# Side-chain replacements in a minibinder against a Mesorhizobium ferredoxin

A phenylalanine on a surface strand, set among acidic residues and beside a proline-arginine loop, marked the binding site. The target was the ferredoxin subunit of a non-heme iron oxygenase from an unclassified Mesorhizobium, and the binder was a helical design of 86 residues. All structures and changes in binding were computed, and none was checked by experiment.

Target sequence: MANEKWVEAVGITDVPVDDVVRWDHEGLSYAIYRLGGDEFFASSNICTHEHAYLSEGFLEHGVIECPRHSGRFDVRTGDPLGAPVCDAVKIFPVKVENGSVFVQVEG

Starting design: SEEEEERKEEAIHEMYRYFQEIRRNAKKMSKEELMEQLEEAYDKMEELAEEFDDDEDMGDIYAQFLRLVRLVREEFYEYFKKKVNQ

The binder met the target with helices 1 and 3. Its Q20, R23, Q64, R67, L68 and L71 surrounded the target's phenylalanine, F58. Each trial was made on the best design up to that point, called the working design, and compared with it.

## Trial 1: Y16K and R23I

On binder helix 1, Y16 lay against target E56 and P67 and hydrogen-bonded to the P67 backbone. Binder R23 touched target F58 and bonded to the L59 backbone. Replacing them with lysine and isoleucine was predicted to destabilize the complex severely. No reliable pose emerged, but losing an aromatic ring and two backbone bonds was a plausible cause.

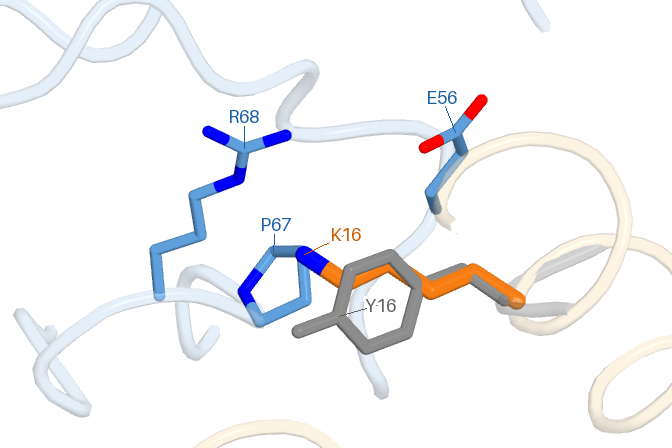
Y16K overlaid on the earlier pose, with the old side chain gray, the new one orange, and target E56, P67 and R68 blue. Throughout, dashed lines are the polar contacts of just the one model drawn; only those that persist from model to model count as bonds in the text.

## Trial 2: D57V, D60Q and L68S

These replacements fell on binder helix 3, where D57 grazed target R68, D60 grazed target P67, R68 and H69, and L68 rested on target F58. A large destabilization was predicted, and the binder could not be placed reliably. Serine may have been too small and polar to cover F58.

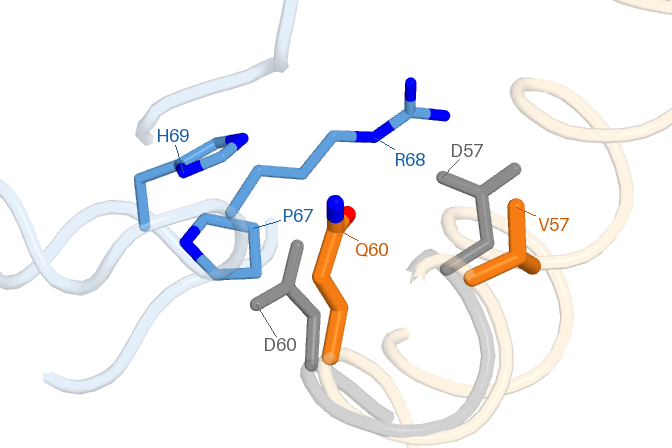
D60Q and D57V overlaid on the earlier pose near target P67, R68 and H69.

## Trial 3: D60F and Q64E

Binder D60, at the edge of the target's R68 loop, became phenylalanine, and Q64, against target F58 and P67, became glutamate. The pair was predicted to destabilize the complex strongly. The new ring met target R68, while E64 kept the glutamine's neighbors, probably at the cost of holding a charge against nonpolar surface.

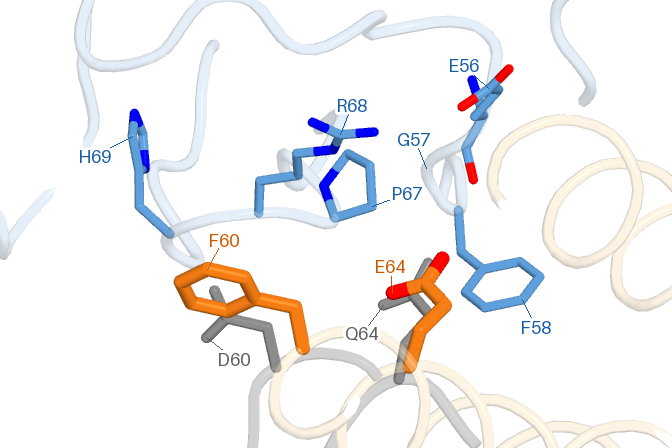
Q64E and D60F with target F58, P67 and R68.

## Trial 4: Q20E and R67K

Binder Q20 hydrogen-bonded to the target backbone at S55 and G57 and touched E56 and F58. Binder R67 lay on target F58, formed a salt bridge with E65 and bonded to S70. Glutamate and lysine in their places were predicted to destabilize the complex greatly. No dependable pose resulted, though the acidic surroundings may have repelled E20.

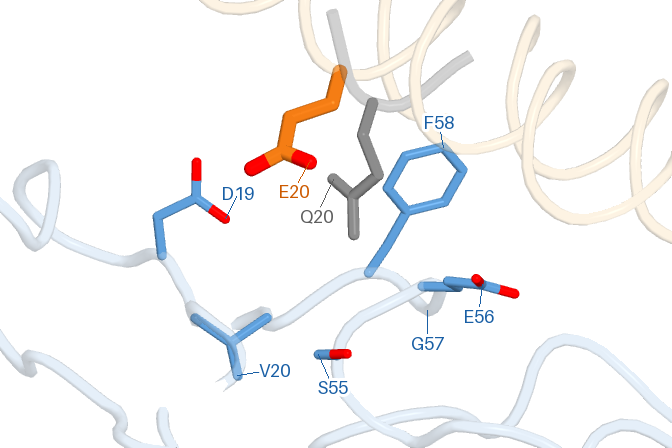
Q20E overlaid on the earlier pose near target D19, S55, E56 and G57.

## Trial 5: E9M and R23L

Methionine replaced binder E9, which paired with target R68, and leucine replaced R23, which reached target F58 and L59. The predicted complex was far less stable. M9 only brushed target H51, L23 kept F58 without the backbone bond, and binder Y16 lost its bond to target P67. The missing polar links probably contributed.

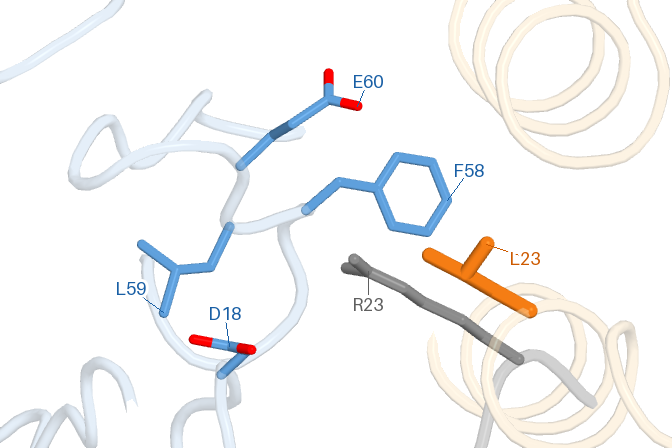
R23L beside target F58, L59 and E60.

## Trial 6: R23V, D57W and D60W

Binder R23, on target F58 and L59, became valine, while D57 and D60, both skimming target R68, became tryptophans. This was predicted to destabilize the complex heavily and left no trustworthy pose. Valine could not supply arginine's hydrogen bond, and two bulky rings might have crowded the target loop.

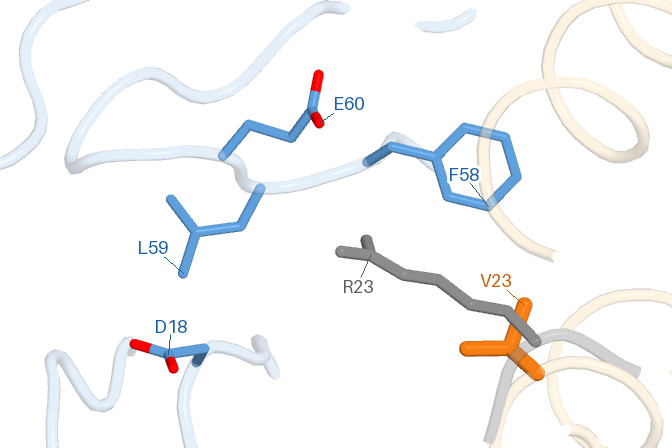
R23V overlaid on the earlier pose near target F58 and L59.

## Trial 7: Y16F, K28S and D57A

Before these replacements, binder Y16 touched target E56 and bonded to the P67 backbone, K28 on helix 1 had no lasting contact, and D57 grazed target R68. The set was predicted to stabilize the complex, and all three entered the working design. F16 gave up the hydrogen bond but lay against target E56, P67 and R68, while S28 and A57 gained no contacts. The ring seemed to matter more than its hydroxyl, although no single replacement could be credited.

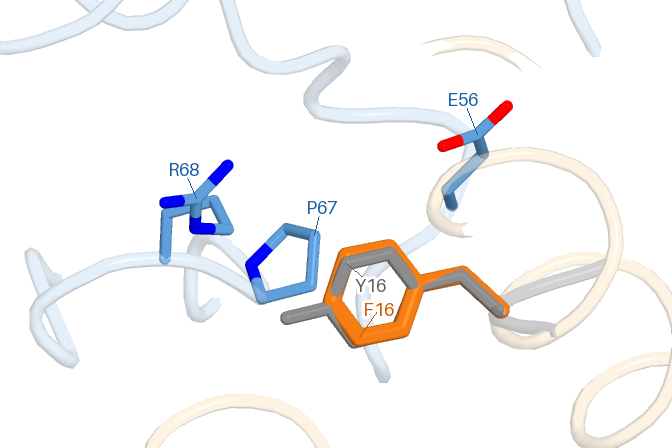
Y16F with target E56, P67 and R68.

## Trial 8: Q20K and V72T

Lysine replaced binder Q20, which touched target E56 and bonded to the S55 and G57 backbone. Threonine replaced V72, a helix 3 residue without steady target contact. The prediction was a more stable complex, and both were carried forward.

K20 formed a salt bridge with target D19, kept the G57 bond and lay along target E56 and F58. T72 remained out of contact, and the binder's own E56 lost a hydrogen bond to target H69. A positive charge in this acidic patch was the likeliest benefit, though it was not tested alone.

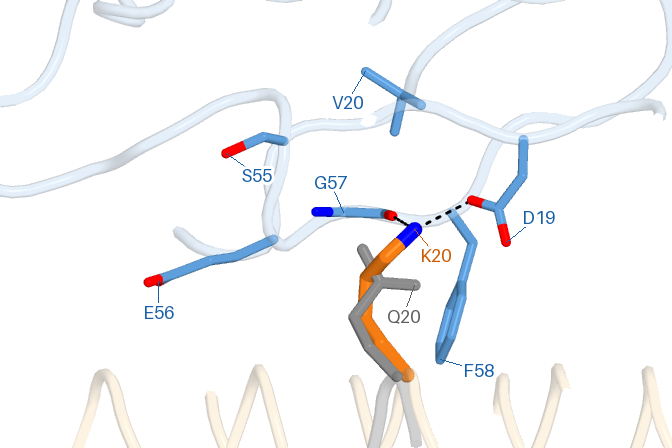
Q20K among target D19, E56, G57 and F58.

## Trial 9: E9Q and Q64D

Binder E9, the partner of target R68, became glutamine, and Q64, on target F58 and P67, became aspartate. Together they were predicted to destabilize the complex sharply. Q9 lost contact and the binder shifted, with D64 engaging target R68 and the H69 backbone. Other contacts formed, but binder K20, R23 and R24 each lost a bond to the target backbone, which may have outweighed them.

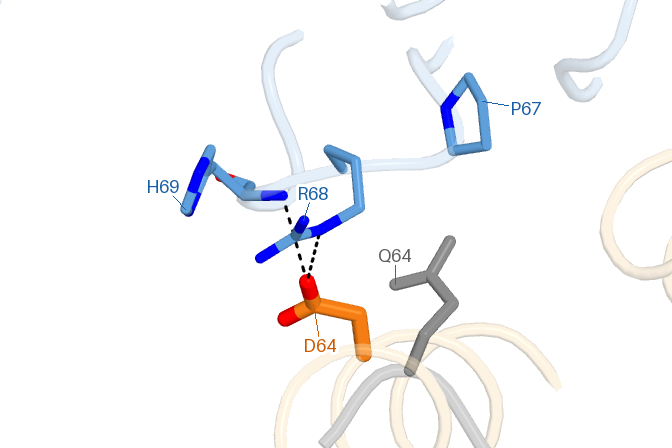
Q64D near target P67, R68 and H69, with the old binder overlaid on the new pose.

## Trial 10: F19V, R70K and L71N

On binder helix 1, F19 only brushed target F58. On helix 3, R70 paired with target E60, and L71 covered F58 and E60. Replacing all three was predicted to destabilize the complex greatly. With no reliable pose, the loss of nonpolar cover around F58 was only a tentative explanation.

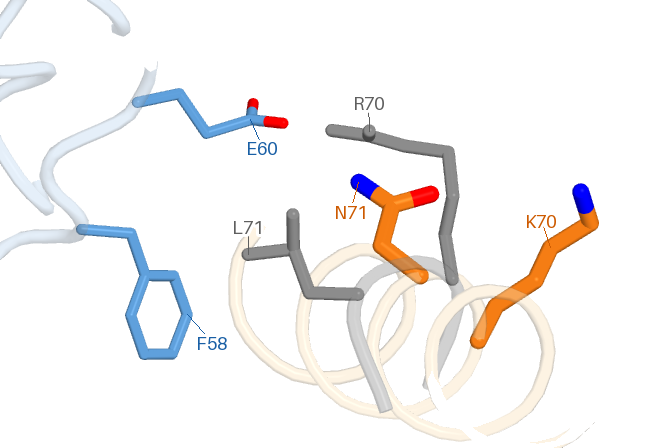
L71N and R70K overlaid on the earlier pose near target F58 and E60.

## Trial 11: E9D, F19S and D60N

In the working design, E9 and D60 both formed salt bridges with target R68, while F19 grazed target F58. Their replacements brought a large predicted destabilization. D9 kept its bridge, S19 still grazed F58, and N60 traded its bridge for a bond to the R68 backbone. These modest changes did not fully explain the result, and removing F19 may also have loosened the binder's fold.

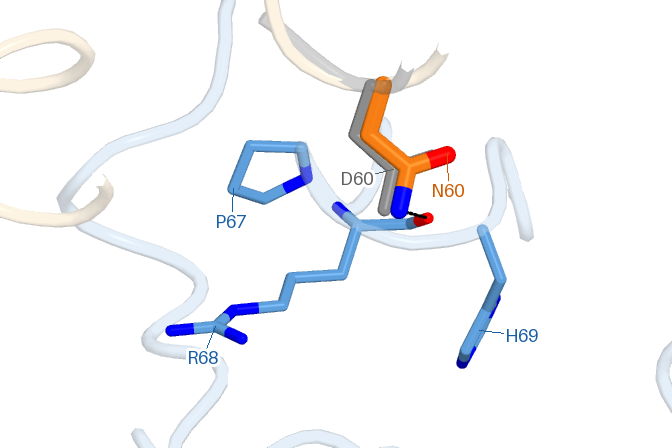
D60N beside target P67, R68 and H69.

## Trial 12: S28K, Q64M and R70E

Binder S28, off the interface, returned to lysine. Q64, on target F58 and P67, became methionine, and R70, paired with target E60, became glutamate. Predicted stability was essentially unchanged, so the working design stayed as it was. M64 kept both neighbors, and neither K28 nor E70 made steady contact. Binder R23 took up a salt bridge with target E60, perhaps offsetting the one lost.

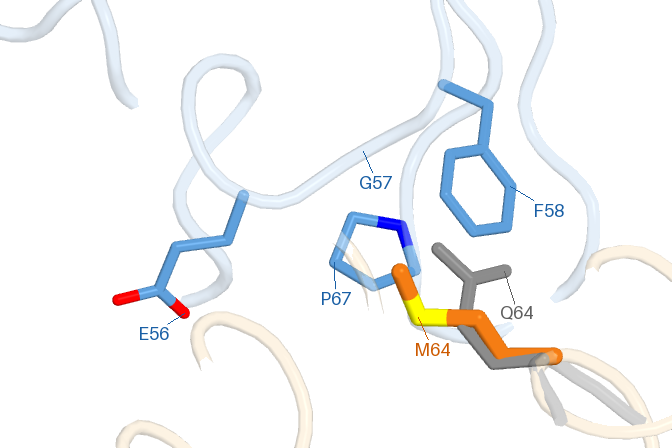
Q64M with target F58 and P67.

## Trial 13: F16Q, D60V and L71Y

Binder F16 had rested on target E56, P67 and R68, D60 had paired with target R68, and L71 had covered target F58 and E60. Their replacement was predicted to destabilize the complex severely. Q16 no longer reached R68, V60 touched it without a salt bridge, and Y71 kept leucine's partners. A poorer hold on R68 was one likely cause.

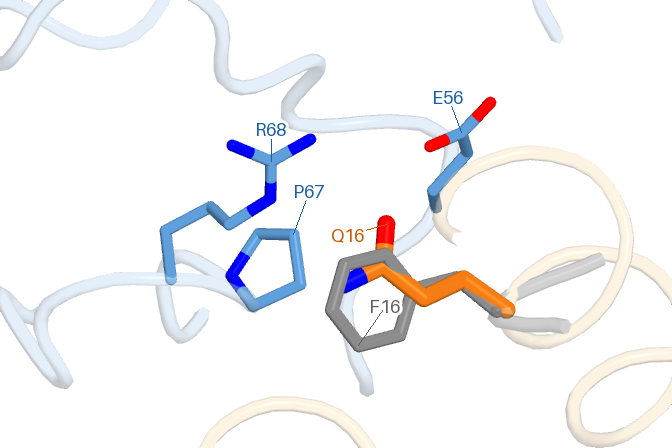
F16Q with target E56, P67 and R68.

## Trial 14: I12L, E56A and Q64Y

Binder I12 (helix 1) and E56 (helix 3) lightly touched target R68 and H69, respectively, and Q64 sat on target F58 and P67. With all three replaced, the predicted complex was much less stable. L12 still grazed R68 and A56 lost contact, while Y64 spread over target G57, F58, E65 and P67 and added backbone bonds. These richer contacts did not explain the outcome, though tyrosine may have been too bulky.

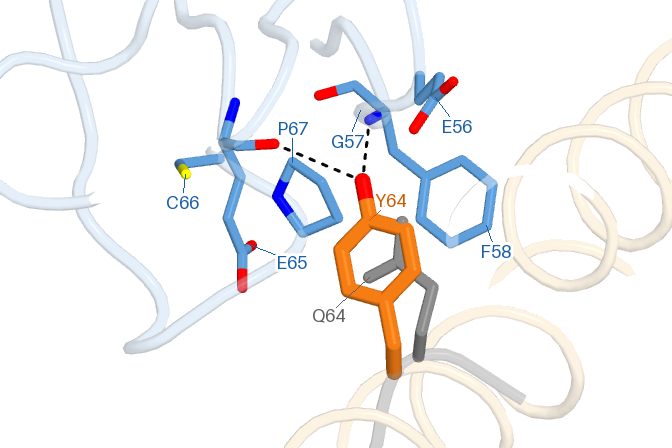
Q64Y among target G57, F58, E65 and P67.

## Trial 15: L68Y and L71I

Both binder leucines lay on target F58, and L71 also touched target E60. Tyrosine and isoleucine here were predicted to destabilize the complex strongly. Those contacts persisted, but Y68 bonded to the target's G57 backbone, and binder K20 switched from G57 to target V20 and S55. Binder R23 came off F58 and F16 came off target E56, suggesting that the larger ring displaced its neighbors.

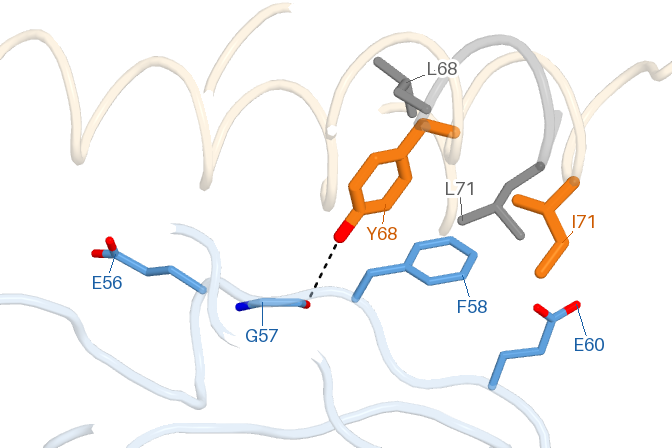
L71I and L68Y with target G57, F58 and E60.

## Trial 16: E9R and L68S

Arginine replaced binder E9, paired with target R68, and serine replaced L68, on target F58. A steep loss of stability was predicted. R9 turned to target H51, S68 scarcely reached F58, and binder K20 and R23 changed backbone partners. Charge repulsion near R68 and a gap beside F58 could each have contributed.

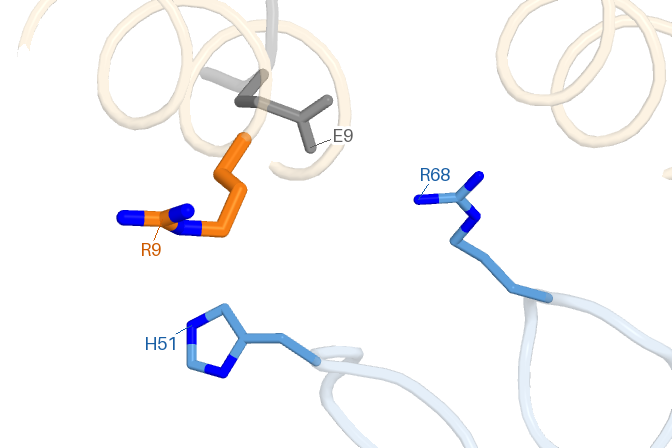
E9R with target H51 and R68.

## Trial 17: R17M, K20R and R67M

Binder R17, K20 and R67 formed salt bridges with target E56, D19 and E65, respectively. The three replacements were predicted to destabilize the complex by a wide margin. R20 kept its bridge and added backbone bonds. The methionines stayed in contact but lost both salt bridges and the bond to target S70, which probably cost more than R20 could return.

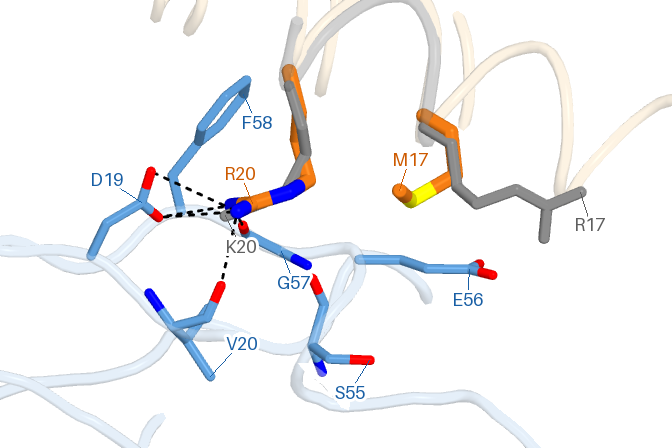
K20R and R17M near target D19, V20, S55 and E56.

## Trial 18: K20E and L71D

Acidic residues replaced binder K20, paired with target D19, and L71, against target F58 and E60. The complex was predicted to be greatly destabilized, and no credible pose was found. Both new charges were probably repelled by the target's nearby acids.

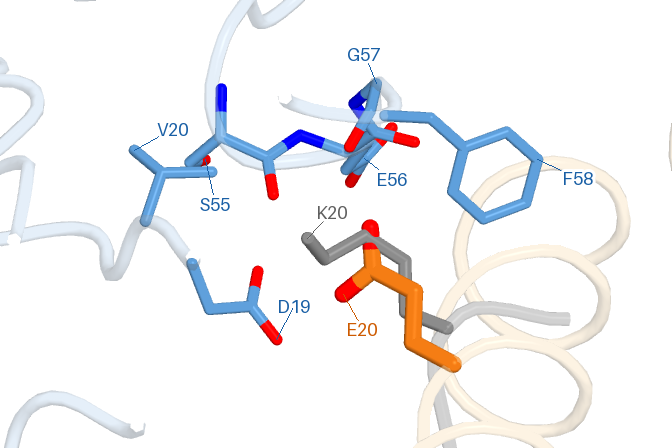
K20E overlaid on the earlier pose near target D19, E56 and F58.

## The design with Y16F, Q20K, K28S, D57A and V72T

The best design overall came from trial 8 and included the replacements of trial 7. Its complex was predicted to be far more stable than that of the starting design.

Final design: SEEEEERKEEAIHEMFRYFKEIRRNAKSMSKEELMEQLEEAYDKMEELAEEFDDDEAMGDIYAQFLRLVRLTREEFYEYFKKKVNQ

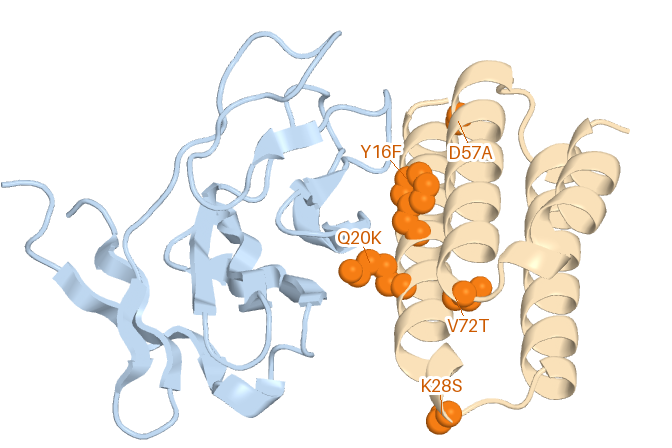
The whole final complex, with the target pale blue, the binder pale orange and the side chains that differ from the start as orange spheres.

## What the target wanted from a binder

The predictions favored close cover of target F58 by binder L68, L71 and the long side chains of K20, R23 and R67. Beside target P67, they favored an aromatic ring at binder position 16 and a neutral, medium-sized glutamine or methionine at 64.

Around this center they favored complementary charges: binder K20 and R24 for target D19, R17 for target E56, R67 for target E65, and E9 and D60 for target R68. Binder H13 also bonded to target E56, while K20, R23 and R24 held the target backbone. The salt bridge from binder R70 appeared replaceable.

The disfavored variants put acids at binder positions 20, 64 or 71, aliphatic residues at 23, serine at 68, or tyrosine at 64, 68 or 71, or removed a salt bridge to target R68. Because replacements always came in groups, these preferences remained inferences, and extra contacts alone were no sign of better predicted binding.